A nanobody against a bacterial glutathione S-transferase

The surface that this nanobody covers on a glutathione S-transferase from Pseudomonadota consists of helical stretches rich in leucine and alanine, bordered by loops that carry histidines. All structures and binding effects described here are computed, and none comes from a measurement.

The target sequence is: MRPEEKVHQPWLDRQWSKAERALDALNEAPPRLAGKLHAGHLAVAAALGYLNLRFEGKWERGRPKLKRWLKRFEEVHPELAKLLPHE

The starting nanobody is: QVQLVESGGGSVQPGESLRLSCQASGRISDFFFMAWYRQAPGKQRELVARIYSFGGAQYGDSAWGRFTISRDNTRNTVYLQMTSLNVEDTAVYYCNGLLIDFSGGYKLYYYWGRGTQVTVSS

Numbering runs sequentially along each chain and follows no antibody scheme. At the outset, the binder's F32 in CDR1 rests on target L42, A46 and L83. In CDR2, Y52 and Q58 hydrogen-bond to the target backbone, while F54 lies over target A46, A47, Y50 and P85. CDR3 reaches the target around L37, L42, L80 and L83. Every change is made to the binder, and each variant is compared with the current lead, initially the starting design.

With R50→G in CDR2 and Y106→R in CDR3, the binder is expected to bind far less tightly. The old arginine only grazes target L83, whereas the tyrosine lies against target L37 and L80. No reliable pose emerges, so the cause is uncertain, although a charged side chain seems a poor partner for those leucines.

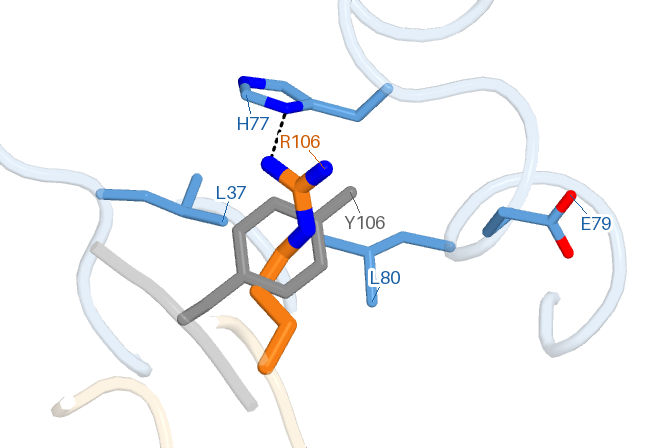
Y106→R beside target L37, H77, E79 and L80, with the old side chain gray, the new one orange and the target's residues blue. In every panel, a dashed line is a polar contact in that particular model; the text follows the consensus of the predictions, so the two can differ.

The Y52→N and Q58→T pair sharply reduces predicted affinity. In the lead, Y52 covers target L84 and P85 and hydrogen-bonds to the backbone of L83, while Q58 meets target L53 and bonds to the backbone of H86. The variant cannot be placed confidently, perhaps because shorter side chains fall short of these partners.

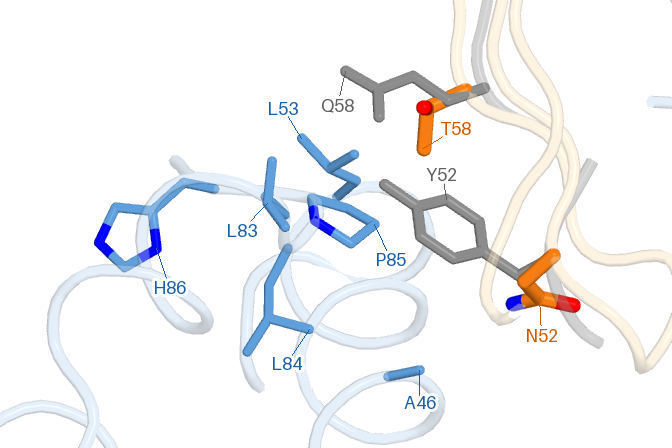
Y52→N and Q58→T near target L53, L83, L84, P85 and H86.

Given G56→F in CDR2 and L108→I in CDR3, affinity is predicted to increase. Where glycine hardly reaches target Y50, phenylalanine settles against Y50, L53 and P85, although the binder's F54 gives up its contact with Y50. I108 packs against target E79 and L80, and the binder's Y106 gains a hydrogen bond to target H77. Added nonpolar burial at either site could explain the gain. This variant becomes the current lead.

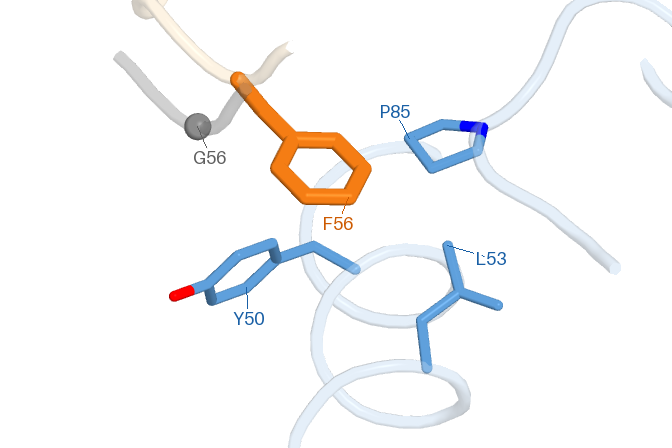
G56→F beside target Y50, L53 and P85.

In this model, F56→P and I108→L appear to leave the binder worse at binding. Proline retains target Y50 but loses L53 and P85, the restored leucine only skims the target, and the bond from Y106 to target H77 disappears. Much of the newly won packing is undone, which plausibly accounts for the decline.

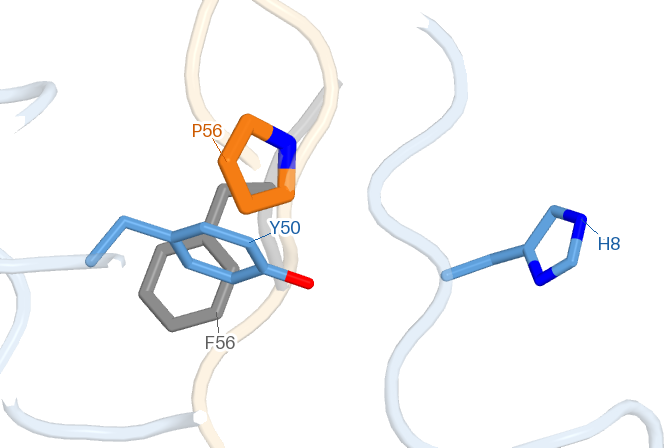
F56→P near target H8 and Y50, with the old binder laid onto the new pose.

With Q58→Y and F102→Y, the binder is predicted to bind less avidly. Y58 preserves the contact with target L53 and the backbone bond to H86. In CDR3, Y102 still covers target L37, H38 and A39 but loses L42. That small loss does not settle which change is responsible.

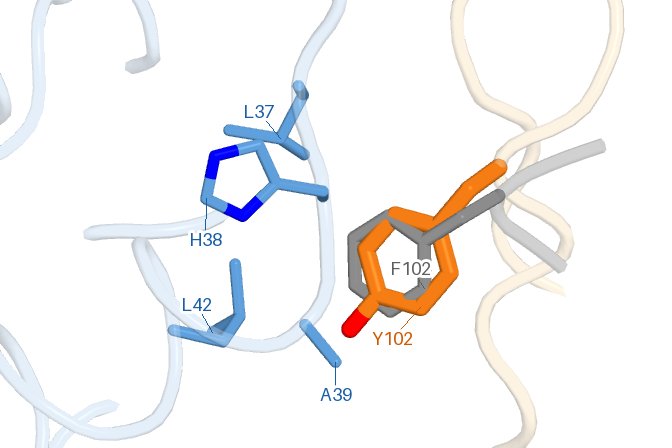
F102→Y beside target L37, H38, A39 and L42.

With R50→F, Q58→Y, I100→Y and Y106→H, binding is expected to be much weaker, and no dependable pose is found. In the lead, I100 rests on target L42, and Y106 spans target L37, H77 and L80. Three new bulky rings may crowd the interface while the smaller histidine covers less of it.

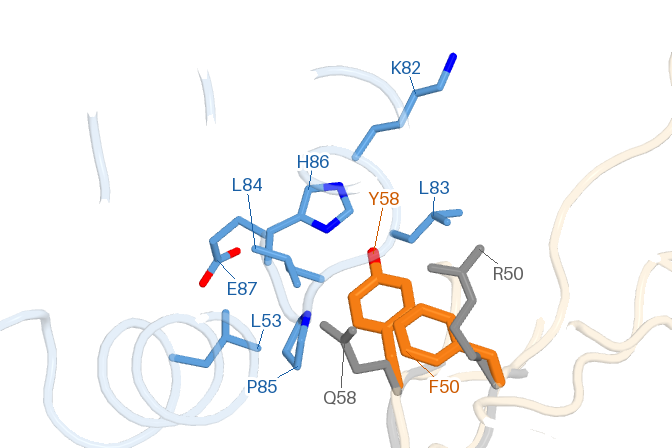
Q58→Y and R50→F near target L53, L83, P85 and H86, with the variant laid onto the earlier design's pose.

Together, F54→M, A57→K, F102→Y and Y110→H enhance predicted affinity. Flexible M54 lies against target A43 and A46, replacing a ring that met A46 and P85. The binder's F56 trades target L53 and P85 for A46 and A47, and its I108 gains target L83. K57 only brushes the target, and H110 makes no lasting contact. Y102 keeps target L42 this time, so tyrosine can evidently fit here. A closer fit over the alanines may help, but no change is isolated. All four enter the current lead.

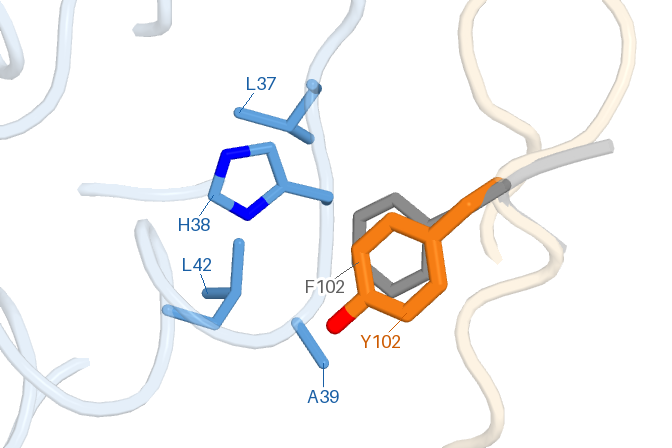
F102→Y beside target L37, H38, A39 and L42.

In the event of F33→S in CDR1 and Y52→N, affinity is expected to fall steeply. In the lead, F33 leans on target L83, and Y52 now bonds to the backbone of both L83 and L84. Two small polar residues would leave this leucine-rich corner poorly covered, which may be why no convincing pose forms.

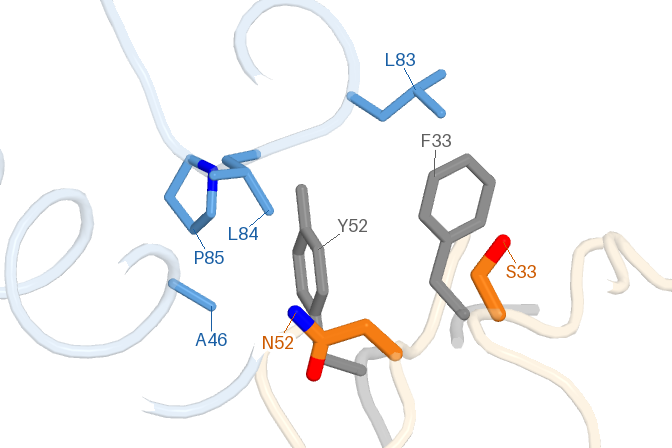
Y52→N and F33→S near target A46, L83, L84 and P85.

In the model, Q58→Y and Y106→A appear to weaken binding. Y58 reproduces the glutamine's contacts, but A106 holds only target L37, giving up L80 and the hydrogen bond to H77. The missing ring is a likely cost, though Y58 has also accompanied earlier declines.

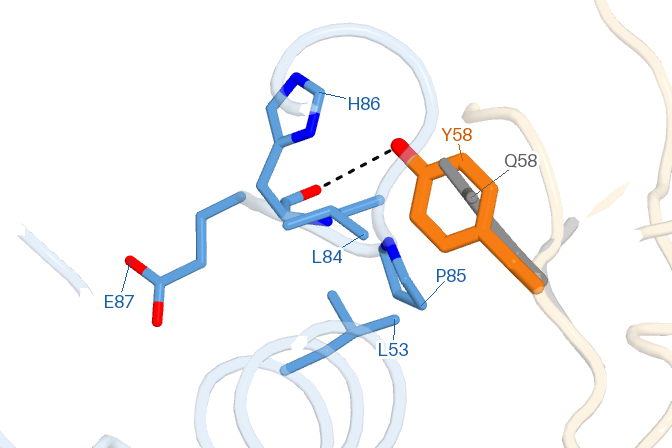
Q58→Y near target L53, P85 and H86.

With F32→L and Y102→R, the modelled binder holds the target far less avidly. L32 abandons target L42, A46 and L83 and meets L84 instead. R102 keeps target L37 and H38 but loses A39 and L42, and the binder's M54 leaves target A43. Both replaced rings covered target L42, suggesting that this leucine rewards broad nonpolar contact.

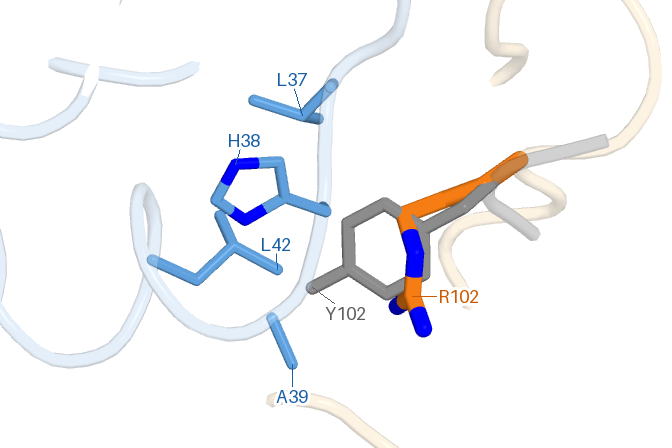
Y102→R beside target L37, H38, A39 and L42.

With Y52→D, F56→Y, Y59→P and S103→R, the binder is expected to bind much less tightly, and its placement becomes uncertain. Y59 and S103 have little contact to lose. Aspartate would bring a negative charge to the target backbone and nonpolar side chains that Y52 covers, and proline could distort CDR2. Neither explanation is tested alone.

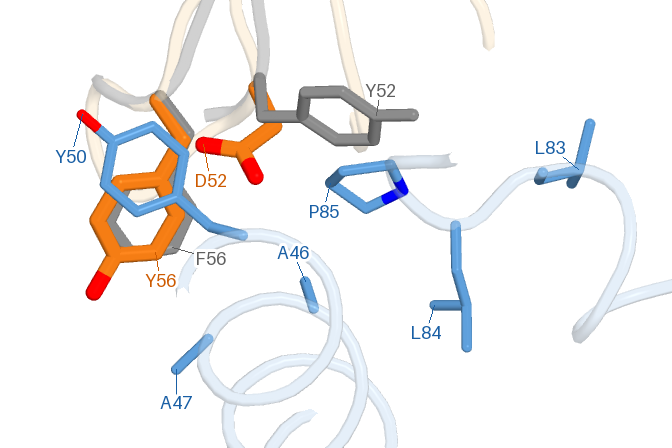
F56→Y and Y52→D near target A46, A47, Y50, L83, L84 and P85.

The CDR3 substitutions Y102→Q and G105→M lower predicted affinity. Glutamine keeps target H38 and adds a hydrogen bond to the backbone of A39, but leaves L37 and L42. M105 finds no steady partner. The new bond apparently does not repay the lost packing.

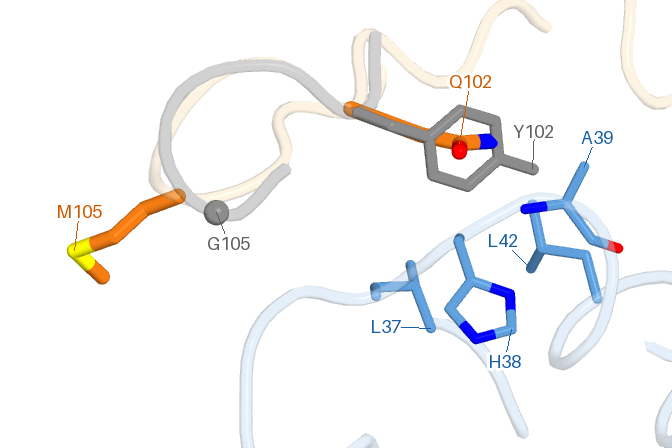
Y102→Q and G105→M near target L37, H38, A39 and L42.

Given F32→K, F56→G, Y106→M and I108→V, computed affinity drops a long way. No trustworthy pose remains. Three contacting rings vanish, a charge replaces the residue lying on target L42 and L83, and the side chain facing target L80 and L83 shrinks. Any of these could contribute.

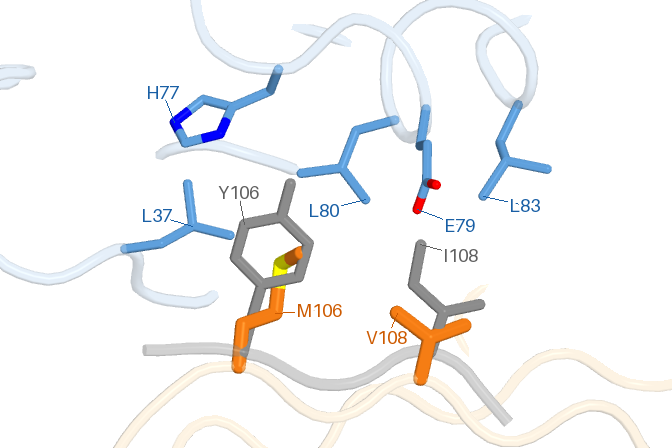
Y106→M and I108→V near target L37, H77, L80 and L83, with the variant laid onto the earlier design's pose.

In this model, F33→H, Y52→Q, F56→D and Y102→G appear to leave the binder far worse at binding, with no settled pose. Each removes a large aromatic contact. Aspartate seems especially unsuited to target A46, A47 and Y50, which offer no countercharge.

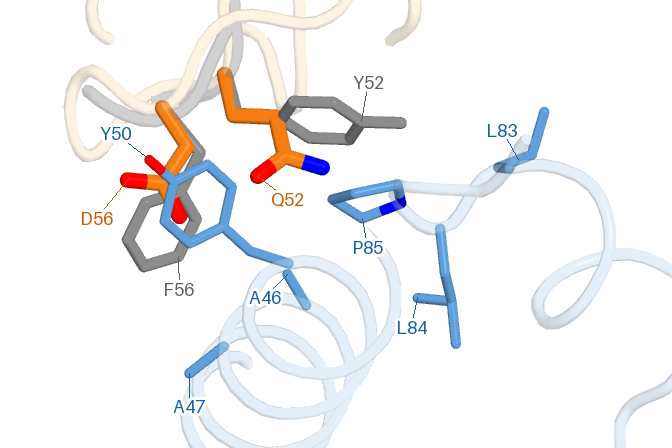
F56→D and Y52→Q near target A46, A47, Y50, L83 and P85, with the variant laid onto the earlier design's pose.

With R50→M, Y52→W, Q58→F and Y102→Q, the binder is predicted to bind much less avidly. The pose is again unresolved. Phenylalanine cannot make the side-chain hydrogen bond available to glutamine, and tryptophan may not fit the tyrosine's place beside target L84 and P85, so added bulk need not mean better packing.

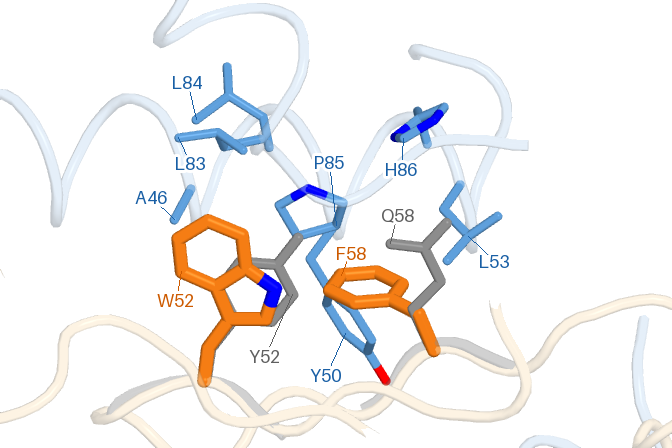
Y52→W and Q58→F near target L53, L83, L84, P85 and H86, with the variant laid onto the earlier design's pose.

With F31→L in CDR1 and L98→I in CDR3, the binder is expected to bind more tightly. Position 31 has no steady target contact before or after, and I98 touches target L83 less than leucine does. The contacts do not explain the gain, which might reflect loop shape. Both changes join the current lead.

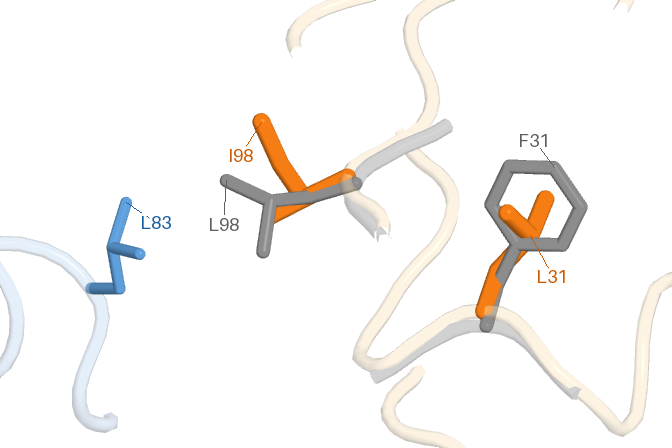
L98→I and F31→L, shown with target L83.

The combination of F56→I, I98→L, S103→T and Y106→D greatly reduces predicted affinity and yields no reliable pose. It removes the ring lying over target A46, A47 and Y50 and puts an acid where tyrosine met target L37, H77 and L80. These seem likelier causes than the two conservative changes.

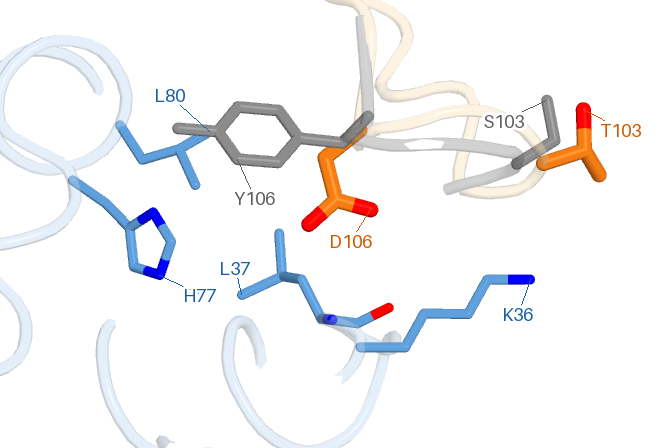
Y106→D and S103→T near target K36, L37, H77 and L80, with the variant laid onto the earlier design's pose.

In the event of F32→M and Y102→R, affinity is predicted to decrease sharply. M32 makes no lasting contact and R102 retains only target H38. The binder's I98 gains target L83, but its Y52 loses the backbone bond to target L84. Like leucine earlier, methionine fails to reproduce the ring's contacts, though both are paired with R102 and cannot be blamed alone.

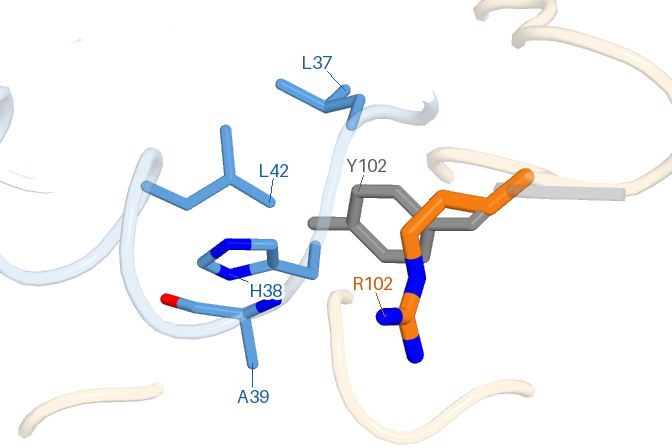
Y102→R beside target L37, H38, A39 and L42.

In this model, Q58→L and Y102→F appear to leave the binder no better or worse at binding. F102 covers the same residues as tyrosine. L58 loses the bond to target H86 but keeps L53 and adds Y50, P85 and the N-terminal M1, R2 and P3. The binder's Y59 gains a backbone bond to target R2, while its Y52 loses packing against target L83. Gains and losses may cancel, and the lead stands.

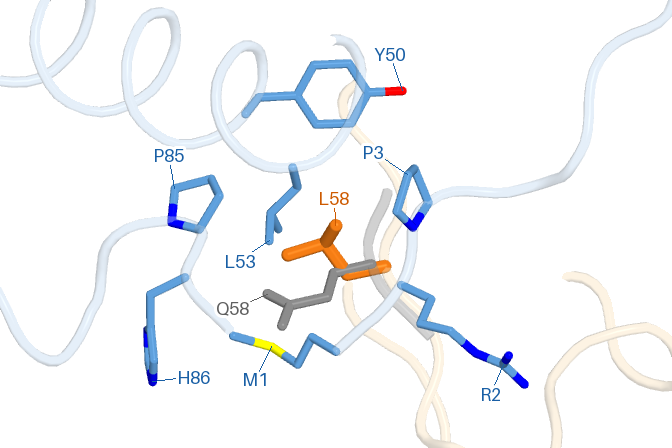
Q58→L near target M1, R2, P3, Y50, L53, P85 and H86.

The best design overall carries F31→L, F54→M, G56→F, A57→K, L98→I, F102→Y, L108→I and Y110→H. It is predicted to bind far better than the start, with moderate confidence in the modelled interface.

Its sequence is: QVQLVESGGGSVQPGESLRLSCQASGRISDLFFMAWYRQAPGKQRELVARIYSMGFKQYGDSAWGRFTISRDNTRNTVYLQMTSLNVEDTAVYYCNGILIDYSGGYKIYHYWGRGTQVTVSS

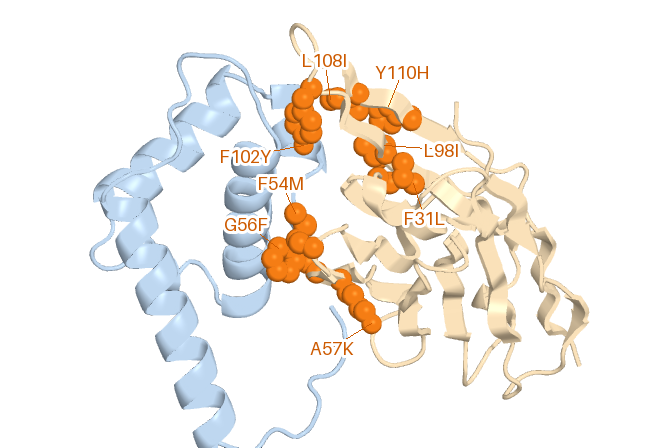
The whole final complex, with the target pale blue, the binder pale orange and side chains that differ from the start as orange spheres.

The predictions favor broad, well-fitted nonpolar cover of this target, although every inference rests on grouped changes. On the binder, they favor F32 and F33 around target L83, M54 and F56 over the target's alanines and Y50, and isoleucines at 100 and 108 against target L42, L80 and L83. Binder position 102 suits phenylalanine or tyrosine. Y52 and Y106 combine ring packing with hydrogen bonds, to the target's L83–L84 backbone and H77 respectively, and every variant replacing either is predicted to fare worse. Binder position 58 accepts glutamine, or leucine alongside F102, while aromatics there appear only in predicted declines. The changes to avoid are those that shrink the contacting rings or put charged or small polar side chains against the target's leucines and alanines.